Sequence changes in a nanobody directed at a bacterial ABM domain-containing protein

Target: MYGLIGRMLSVDGQRDALLDLLLEGTGEMPGCVSYIVARDPKDPNGIWITEVWETQAHHMASLKLPAVQTTIAKARPIIAGFAERFETEPVLRS

Starting nanobody (numbered sequentially, like the target): QVQLVESGGGLVQAEGSLRLSCLVSGDTFSAYDLGWYRQAPGKQREFVARILRGGRIDYADSVRGRFTISKDNSKKTLYLQMGSLQPEDTAVYYCRLMNWEDYWGQGTQVTVSS

Structure prediction before any mutation:
């Protein structure tokens, strides 16, 4: 298992638009076990993203998927930065 | 393909200064979030400073006021100006590029003698 926990910042006033783009583009990704986006309650521009993948290679391959590439292109003008990123080794409940 | 090449490390006496550089290959340098991290022997890699694509700059408390991060978009280069260096700043310093994928340089050694 390969995990990512990250925090992305939107441009002011664009957090919900960025959330919508992320949810639209990540519905069917091979090897994705879980993909959860959440508002940061302490930062009106902050989004937390928690990801679980079967392998790191599946995560890397997902960035080449057409739906993901479309999302990346649409999101680019409203992303202010990738602020936090942590790699994890998820342990799933049985 | 993105590549990060650090330079400017070396040996310096306490209270001295160094400037680190990180040359970033790639077509969209200005759209990258960039940072410096360091790892001392026997310790975990730790955050030093970052500059986000929107211009926000963050520093670790241990370096605030002594280190300055900057970038030059025309040269595709990230900088870390390090002043008032102390022996505890001794580490391998890594350039980091954060986007949808995460990229690290190979590191440059900084050694501060007492």
């Amino acid at each position: 298992m390969y995990g990512l926990i990250g925090r992305m910042l939107s441009v002011d006033g664009q957090r919900d638009a960025l959330l919508d783009l992320l949810l639209e583009g990540t519905g069917e990704m091979p090897g994705c076990v879980s993909y959860i986006v959440a508002r940061d309650p302490k930062d009106p521009n902050g989004i937390w993203i928690t990801e679980v993948w079967e392998t790191q290679a599946h995560h890397m391959a997902s960035l080449k998927l057409p739906a993901v590439q479309t999302t990346i292109a649409k999101a680019r003008p409203i992303i202010a930065g990738f602020a936090e990123r942590f790699e994890t080794e998820p342990v799933l409940r049985s | 393909q993105v590549q990060l090449v650090e330079s400017g490390g070396g040996l310096v006496q306490a209270e001295g200064s160094l400037r680190l550089s990180c040359l970033v290959s790639g077509d969209t340098f200005s759209a990258y979030d960039l940072g410096w991290y360091r790892q001392a022997p026997g310790k975990q890699r730790e955050f030093v400073a970052r500059i986000l694509r929107g211009g926000r700059i963050d520093y670790a408390d241990s370096v605030r006021g002594r280190f300055t991060i900057s970038k030059d978009n025309s040269k595709k280069t990230l900088y870390l100006q390090m002043g008032s260096l102390q022996p505890e700043d001794t580490a391998v310093y890594y350039c980091r590029l954060m986007n949808w994928e995460d990229y690290w340089g190979q590191g440059t050694q900084v050694t501060v003698s007492s």

All structures and binding effects described here came from computational prediction, and none was measured.

1. Introducing D33N and R50G into the binder sharply lowered its predicted affinity relative to the baseline, at this stage the starting design. D33 in CDR1 had touched target G81 and hydrogen-bonded to the F82 backbone. R50 in CDR2 had bonded to the target's A83 backbone and formed a salt bridge with E84. The variant could not be placed reliably, possibly because both charged groups engaging this stretch were gone.

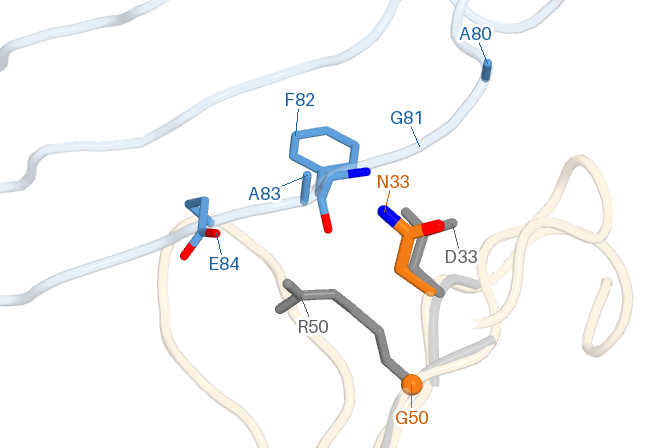
D33N and R50G overlaid on the baseline pose near target A80–E84, with old side chains in gray, new ones in orange and target residues in blue. Only one of the repeated predictions is pictured each time, with dashes for its possible hydrogen bonds; a bond that most other predictions lack is treated as absent in the text.

2. The predicted outcome for W100R with D102E, both in CDR3, was a large loss against the baseline. W100 had rested against a hydrophobic patch formed by target M8, L22, L63, I72, I79 and F82, while D102 lay against target R85. No dependable binding mode emerged. A charged arginine would be expected to suit that patch poorly, although the longer acid at 102 may also have contributed.

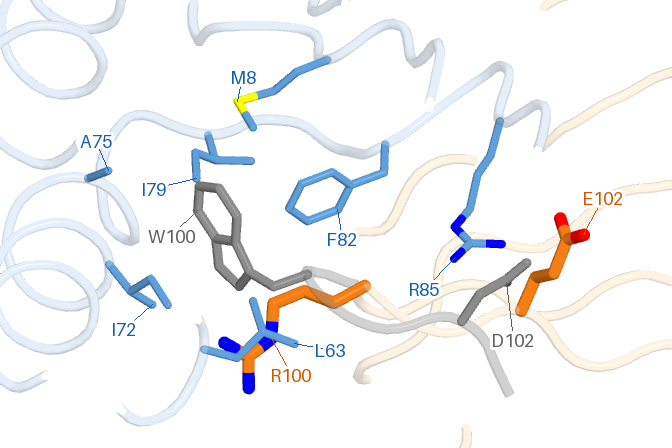
W100R and D102E with target M8, L63, I72, I79, F82 and R85.

3. D33L with R56F was predicted to bind much more weakly than the baseline, and its position on the target was uncertain. The CDR2 change removed a positive charge near target R7, which might have relieved repulsion. Leucine at 33, however, could not reproduce the aspartate's hydrogen bond to the target's F82 backbone.

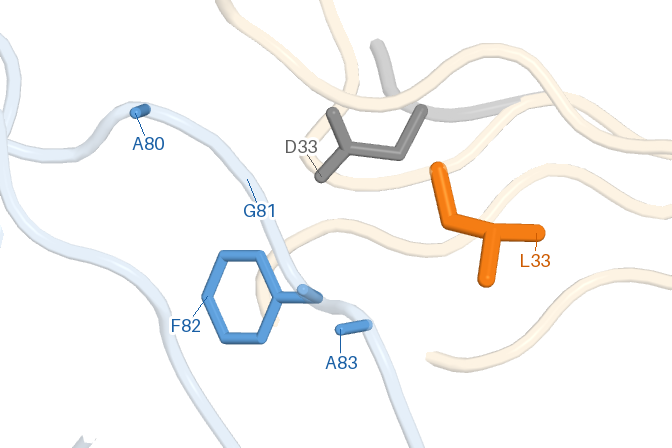
D33L overlaid on the baseline pose beside target A80–A83.

4. The interaction made by the D33L, R56Y and M98K variant lost much of the baseline's predicted strength, again without a well-defined complex. M98 in CDR3 had only grazed target F82 and A83, and lysine would have brought a charge to these nonpolar residues. The D33L change shared with variant 3 suggested a common cause but did not establish one.

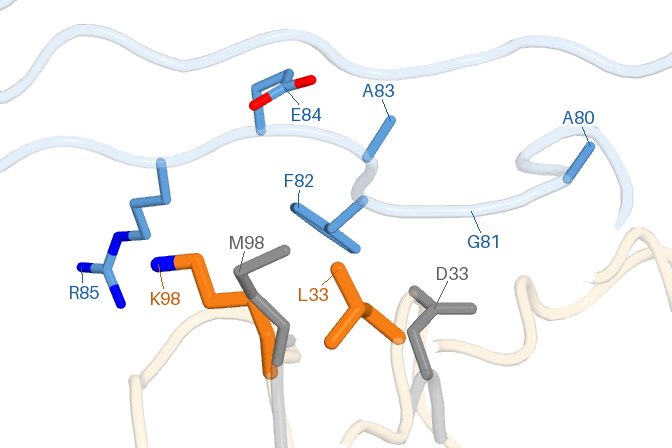
M98K and D33L overlaid on the baseline pose along target A80–R85.

5. Introducing D33G and R53L greatly reduced predicted affinity and left the binding orientation unresolved. R53 in CDR2 had lain along the target loop from I79 to F82, which D33 also contacted. Glycine offered no side chain to bond with that loop, and leucine was shorter than the arginine it replaced, so either change could have loosened the hold.

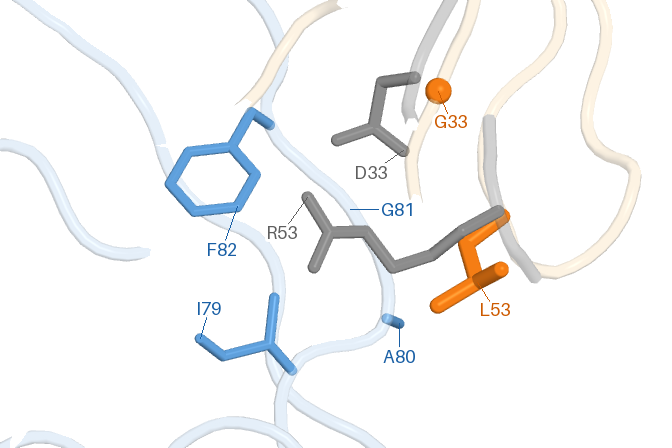
R53L and D33G beside target I79–F82.

6. For R53E with G54D, the computed result was a large loss, with no credible placement. Binder G54 had made a backbone-to-backbone hydrogen bond with target A80, next to the loop contacts of R53. Glycine permits close approach and unusual backbone angles, so adding a side chain may have disturbed this bond. The two new acids also had no charged partner in that loop.

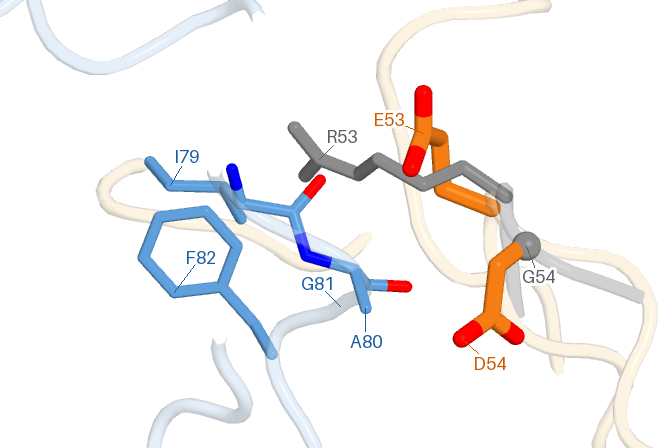
R53E and G54D overlaid on the baseline pose at target I79–F82.

7. Compared with the baseline, D33E with E101H was far weaker in prediction and gave no trustworthy complex. Glutamate preserved the charge at 33 but extended it by a methylene group, perhaps too far for the bond to the target's F82 backbone. E101 in CDR3 had touched helical L63 of the target, and the effect of replacing it could not be separated.

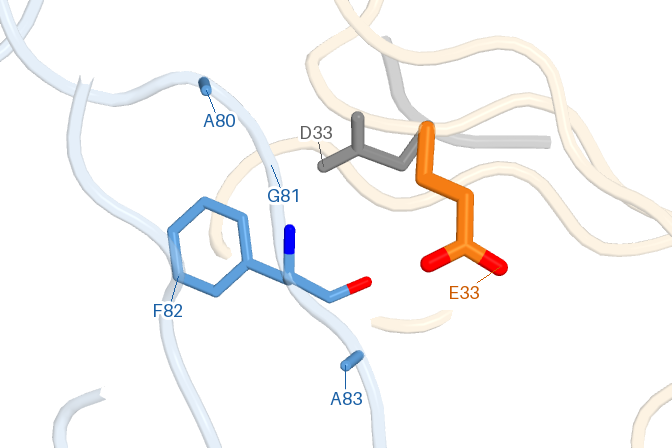
D33E beside target A80–A83.

8. The interaction made by the D33F and M98Y variant fell far below the baseline in modelled strength, and its geometry remained uncertain. Phenylalanine removed the hydrogen-bonding group at 33, while tyrosine enlarged a residue that had only brushed target F82 and A83. Two rings may have crowded this segment.

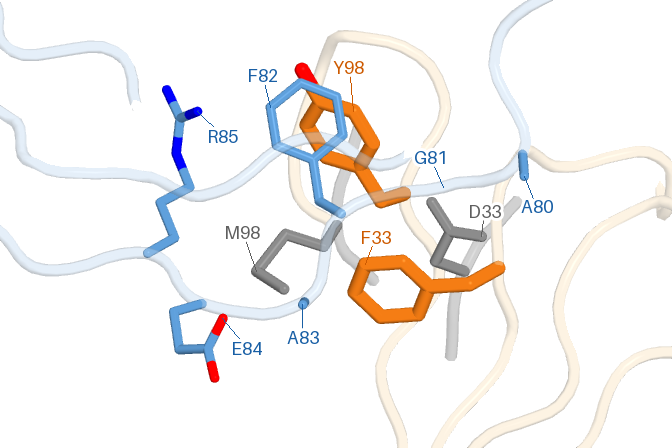
D33F and M98Y along target A80–R85.

9. Introducing G54T and W100Y markedly lowered predicted affinity, with no reliable binding mode. Threonine added a branched side chain where the binder's backbone met target A80. Tyrosine remained aromatic but brought a hydroxyl to the hydrophobic patch around target M8, I72 and F82. Either was a plausible cause.

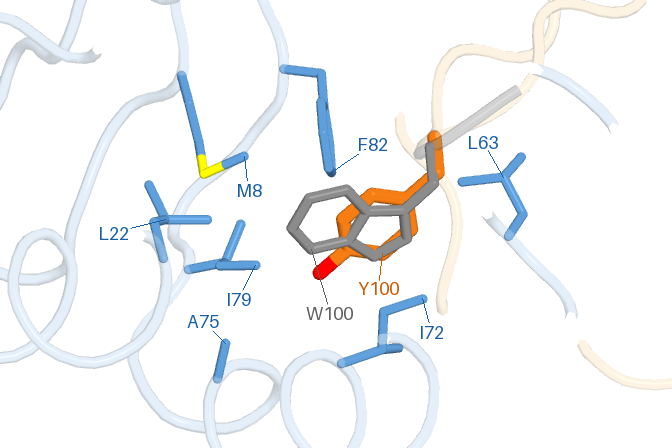
W100Y with target M8, L22, L63, I72, I79 and F82.

10. The predicted outcome for S30D with M98L was a gain, and this variant became the baseline. S30 in CDR1 had made no stable contact, whereas D30 formed a salt bridge with R76 on a target helix. L98 settled against target F82 and R85, where methionine had only skimmed F82 and A83. Elsewhere, D33 added a hydrogen bond to the target's A83 backbone, R53 bonded to the backbones of R76 and I79, and R56 no longer sat near target R7. Charge pairing and a closer nonpolar fit probably both helped, although neither change was tested alone.

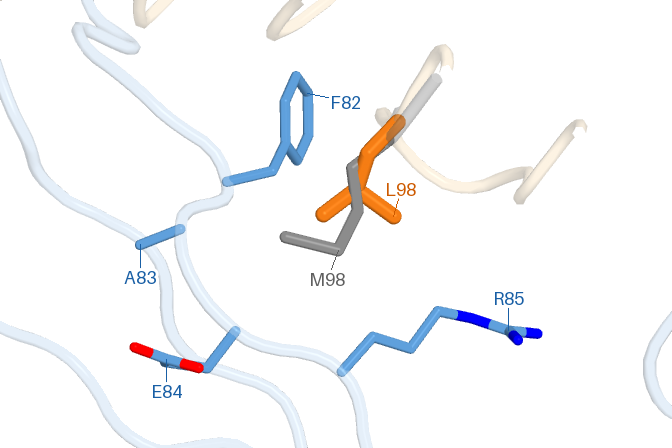
M98L with target F82–R85.

11. L52D, G54Y and D102N together were predicted to be much weaker than the new baseline and could not be positioned with confidence. L52 in CDR2 had lightly touched target L9, A80, G81 and A83, an unpromising setting for an acid. Tyrosine added bulk at the backbone bond to target A80, and asparagine removed the charge behind a salt bridge that D102 now made with target R85.

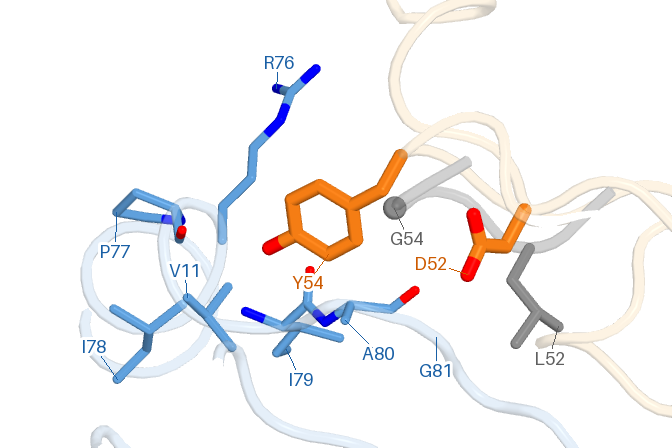
G54Y and L52D overlaid on the baseline pose near target V11 and R76–G81.

12. The interaction made by the R53V, N99G and W100I variant gained predicted strength, and all three changes were carried forward. R53 had bonded to the target backbone but also held its positive charge near target R76; V53 simply contacted F82. In CDR3, G99 retained only a slight touch of the F82 contact made by asparagine. I100 kept target L63, I72 and F82 but lost M8 and I79. L98 gained contacts with target A83 and E84, while R50 lost its salt bridge to E84. With so much contact given up, the gain was not readily explained. Relief of repulsion may have contributed, though variants 5 and 6 had also removed that arginine, alongside other changes, and fared poorly.

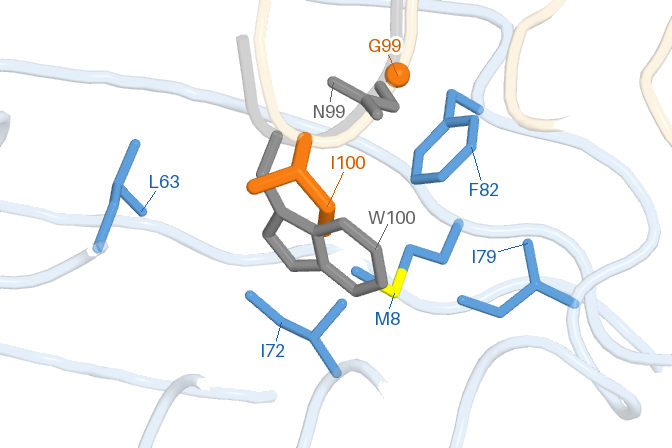
W100I and N99G with target M8, L63, I72, I79 and F82.

13. Introducing D33M and L52V cut predicted affinity severely, leaving no well-supported complex. In the baseline, D33 touched target G81 and F82 and bonded to the backbones of F82 and A83, which methionine was poorly equipped to do. L52 had been only marginally engaged, so the change at 33 seemed the likelier cause.

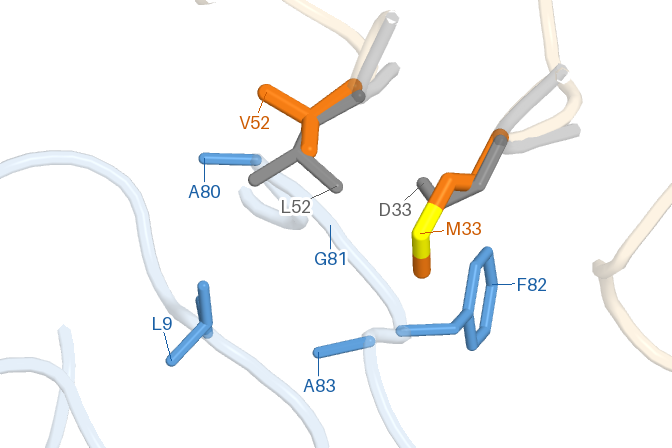
D33M and L52V overlaid on the baseline pose near target L9 and A80–A83.

14. With D33M, V53M and D102Q, the computed outcome was a large loss, and the binding mode was again undefined. The changes removed the aspartate bonded to the target's F82 and A83 backbones, lengthened the residue against F82, and neutralized the partner of target R85. Giving up two polar anchors at once could account for the result.

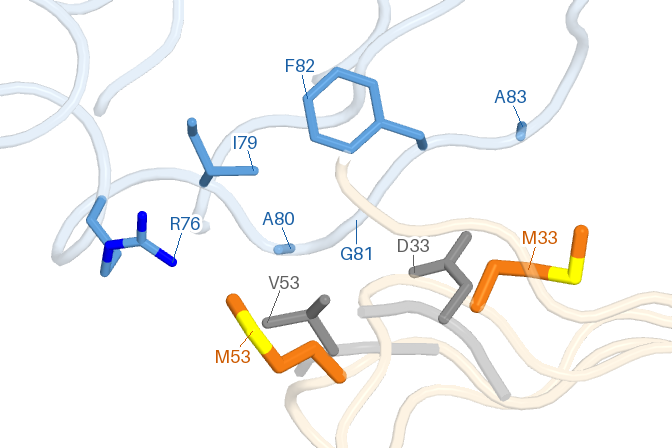
V53M and D33M with target R76 and I79–A83.

15. Against the baseline, T28D with I100W was predicted to be stronger, and it became the new baseline. T28 in CDR1 had lacked a persistent contact, whereas D28 formed a salt bridge with target R76. The restored tryptophan kept target I72 and F82 and reached M8, L22 and I79, though it gave up L63. L52 gained contact with target G81, and R50 lost some contact with A83. Fuller coverage of the hydrophobic patch and the new charge pair were both plausible contributors.

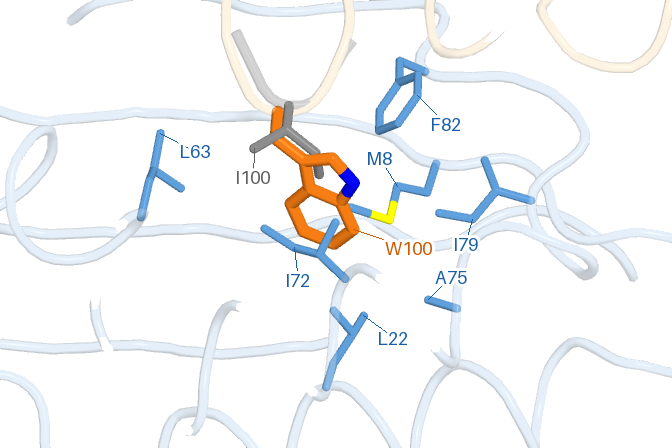
I100W with target M8, L22, L63, I72, I79 and F82.

16. The interaction made by the A31G and R50L variant lost predicted strength, and the baseline was retained. Position 31 in CDR1 only grazed target R76 and F82 with either residue. R50 had hydrogen-bonded to the target's A83 backbone, whereas L50 made no lasting contact. V53 also shifted from target I79 and A80 to F82. The missing hydrogen bond was the most evident explanation, although added flexibility from glycine could not be excluded.

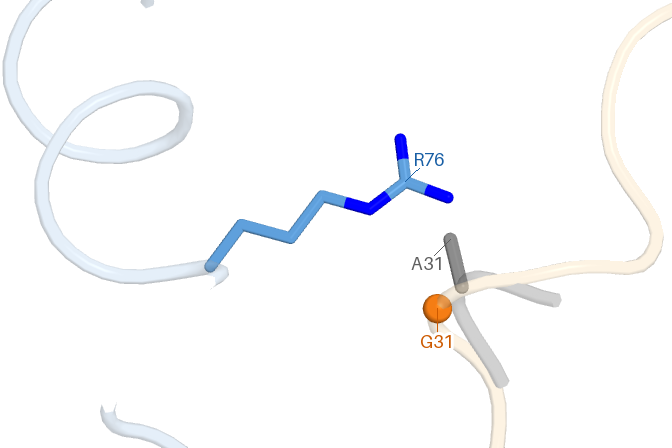
A31G beside target R76.

The best design overall was variant 15, which carried T28D, S30D, R53V, M98L and N99G, with W100 as at the start. It was predicted to bind far better than the starting nanobody, through a confidently modelled interface.

Final sequence: QVQLVESGGGLVQAEGSLRLSCLVSGDDFDAYDLGWYRQAPGKQREFVARILVGGRIDYADSVRGRFTISKDNSKKTLYLQMGSLQPEDTAVYYCRLLGWEDYWGQGTQVTVSS

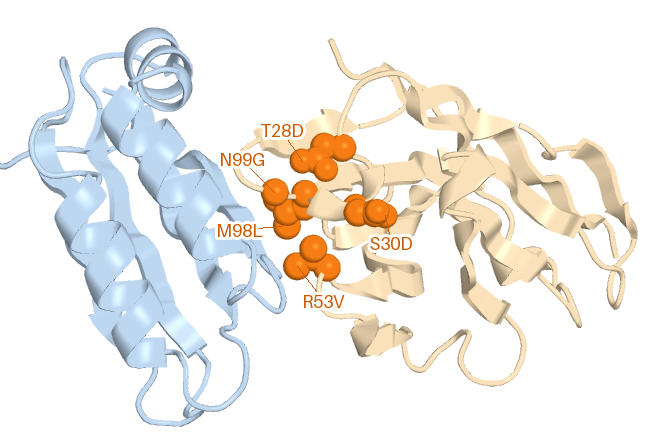
The final complex, with the target in pale blue, the binder in pale orange and side chains that differ from the start as orange spheres.

The predictions favored a binder that engaged the backbone of the target's I79–A83 loop through aspartate at 33, arginine at 50 and glycine at 54. Nonpolar side chains completed this grip: L52 against target G81, V53 against I79 and A80, and L98 along F82–R85. The neighboring hydrophobic patch accepted isoleucine at binder position 100 but was covered more fully by tryptophan, with E101 touching target L63. Acids were favored opposite the target's arginines, with D102 facing R85 and a CDR1 aspartate facing R76. That partner was D28 in the final model, where D30 no longer showed its bridge.

The predictions argued against replacing D33, R50 or D102, adding a side chain at 54, or placing charged or hydroxyl-bearing residues at 98 or 100. Because every variant combined several changes, these preferences remained inferences, with D33 supported by the widest range of substitutions.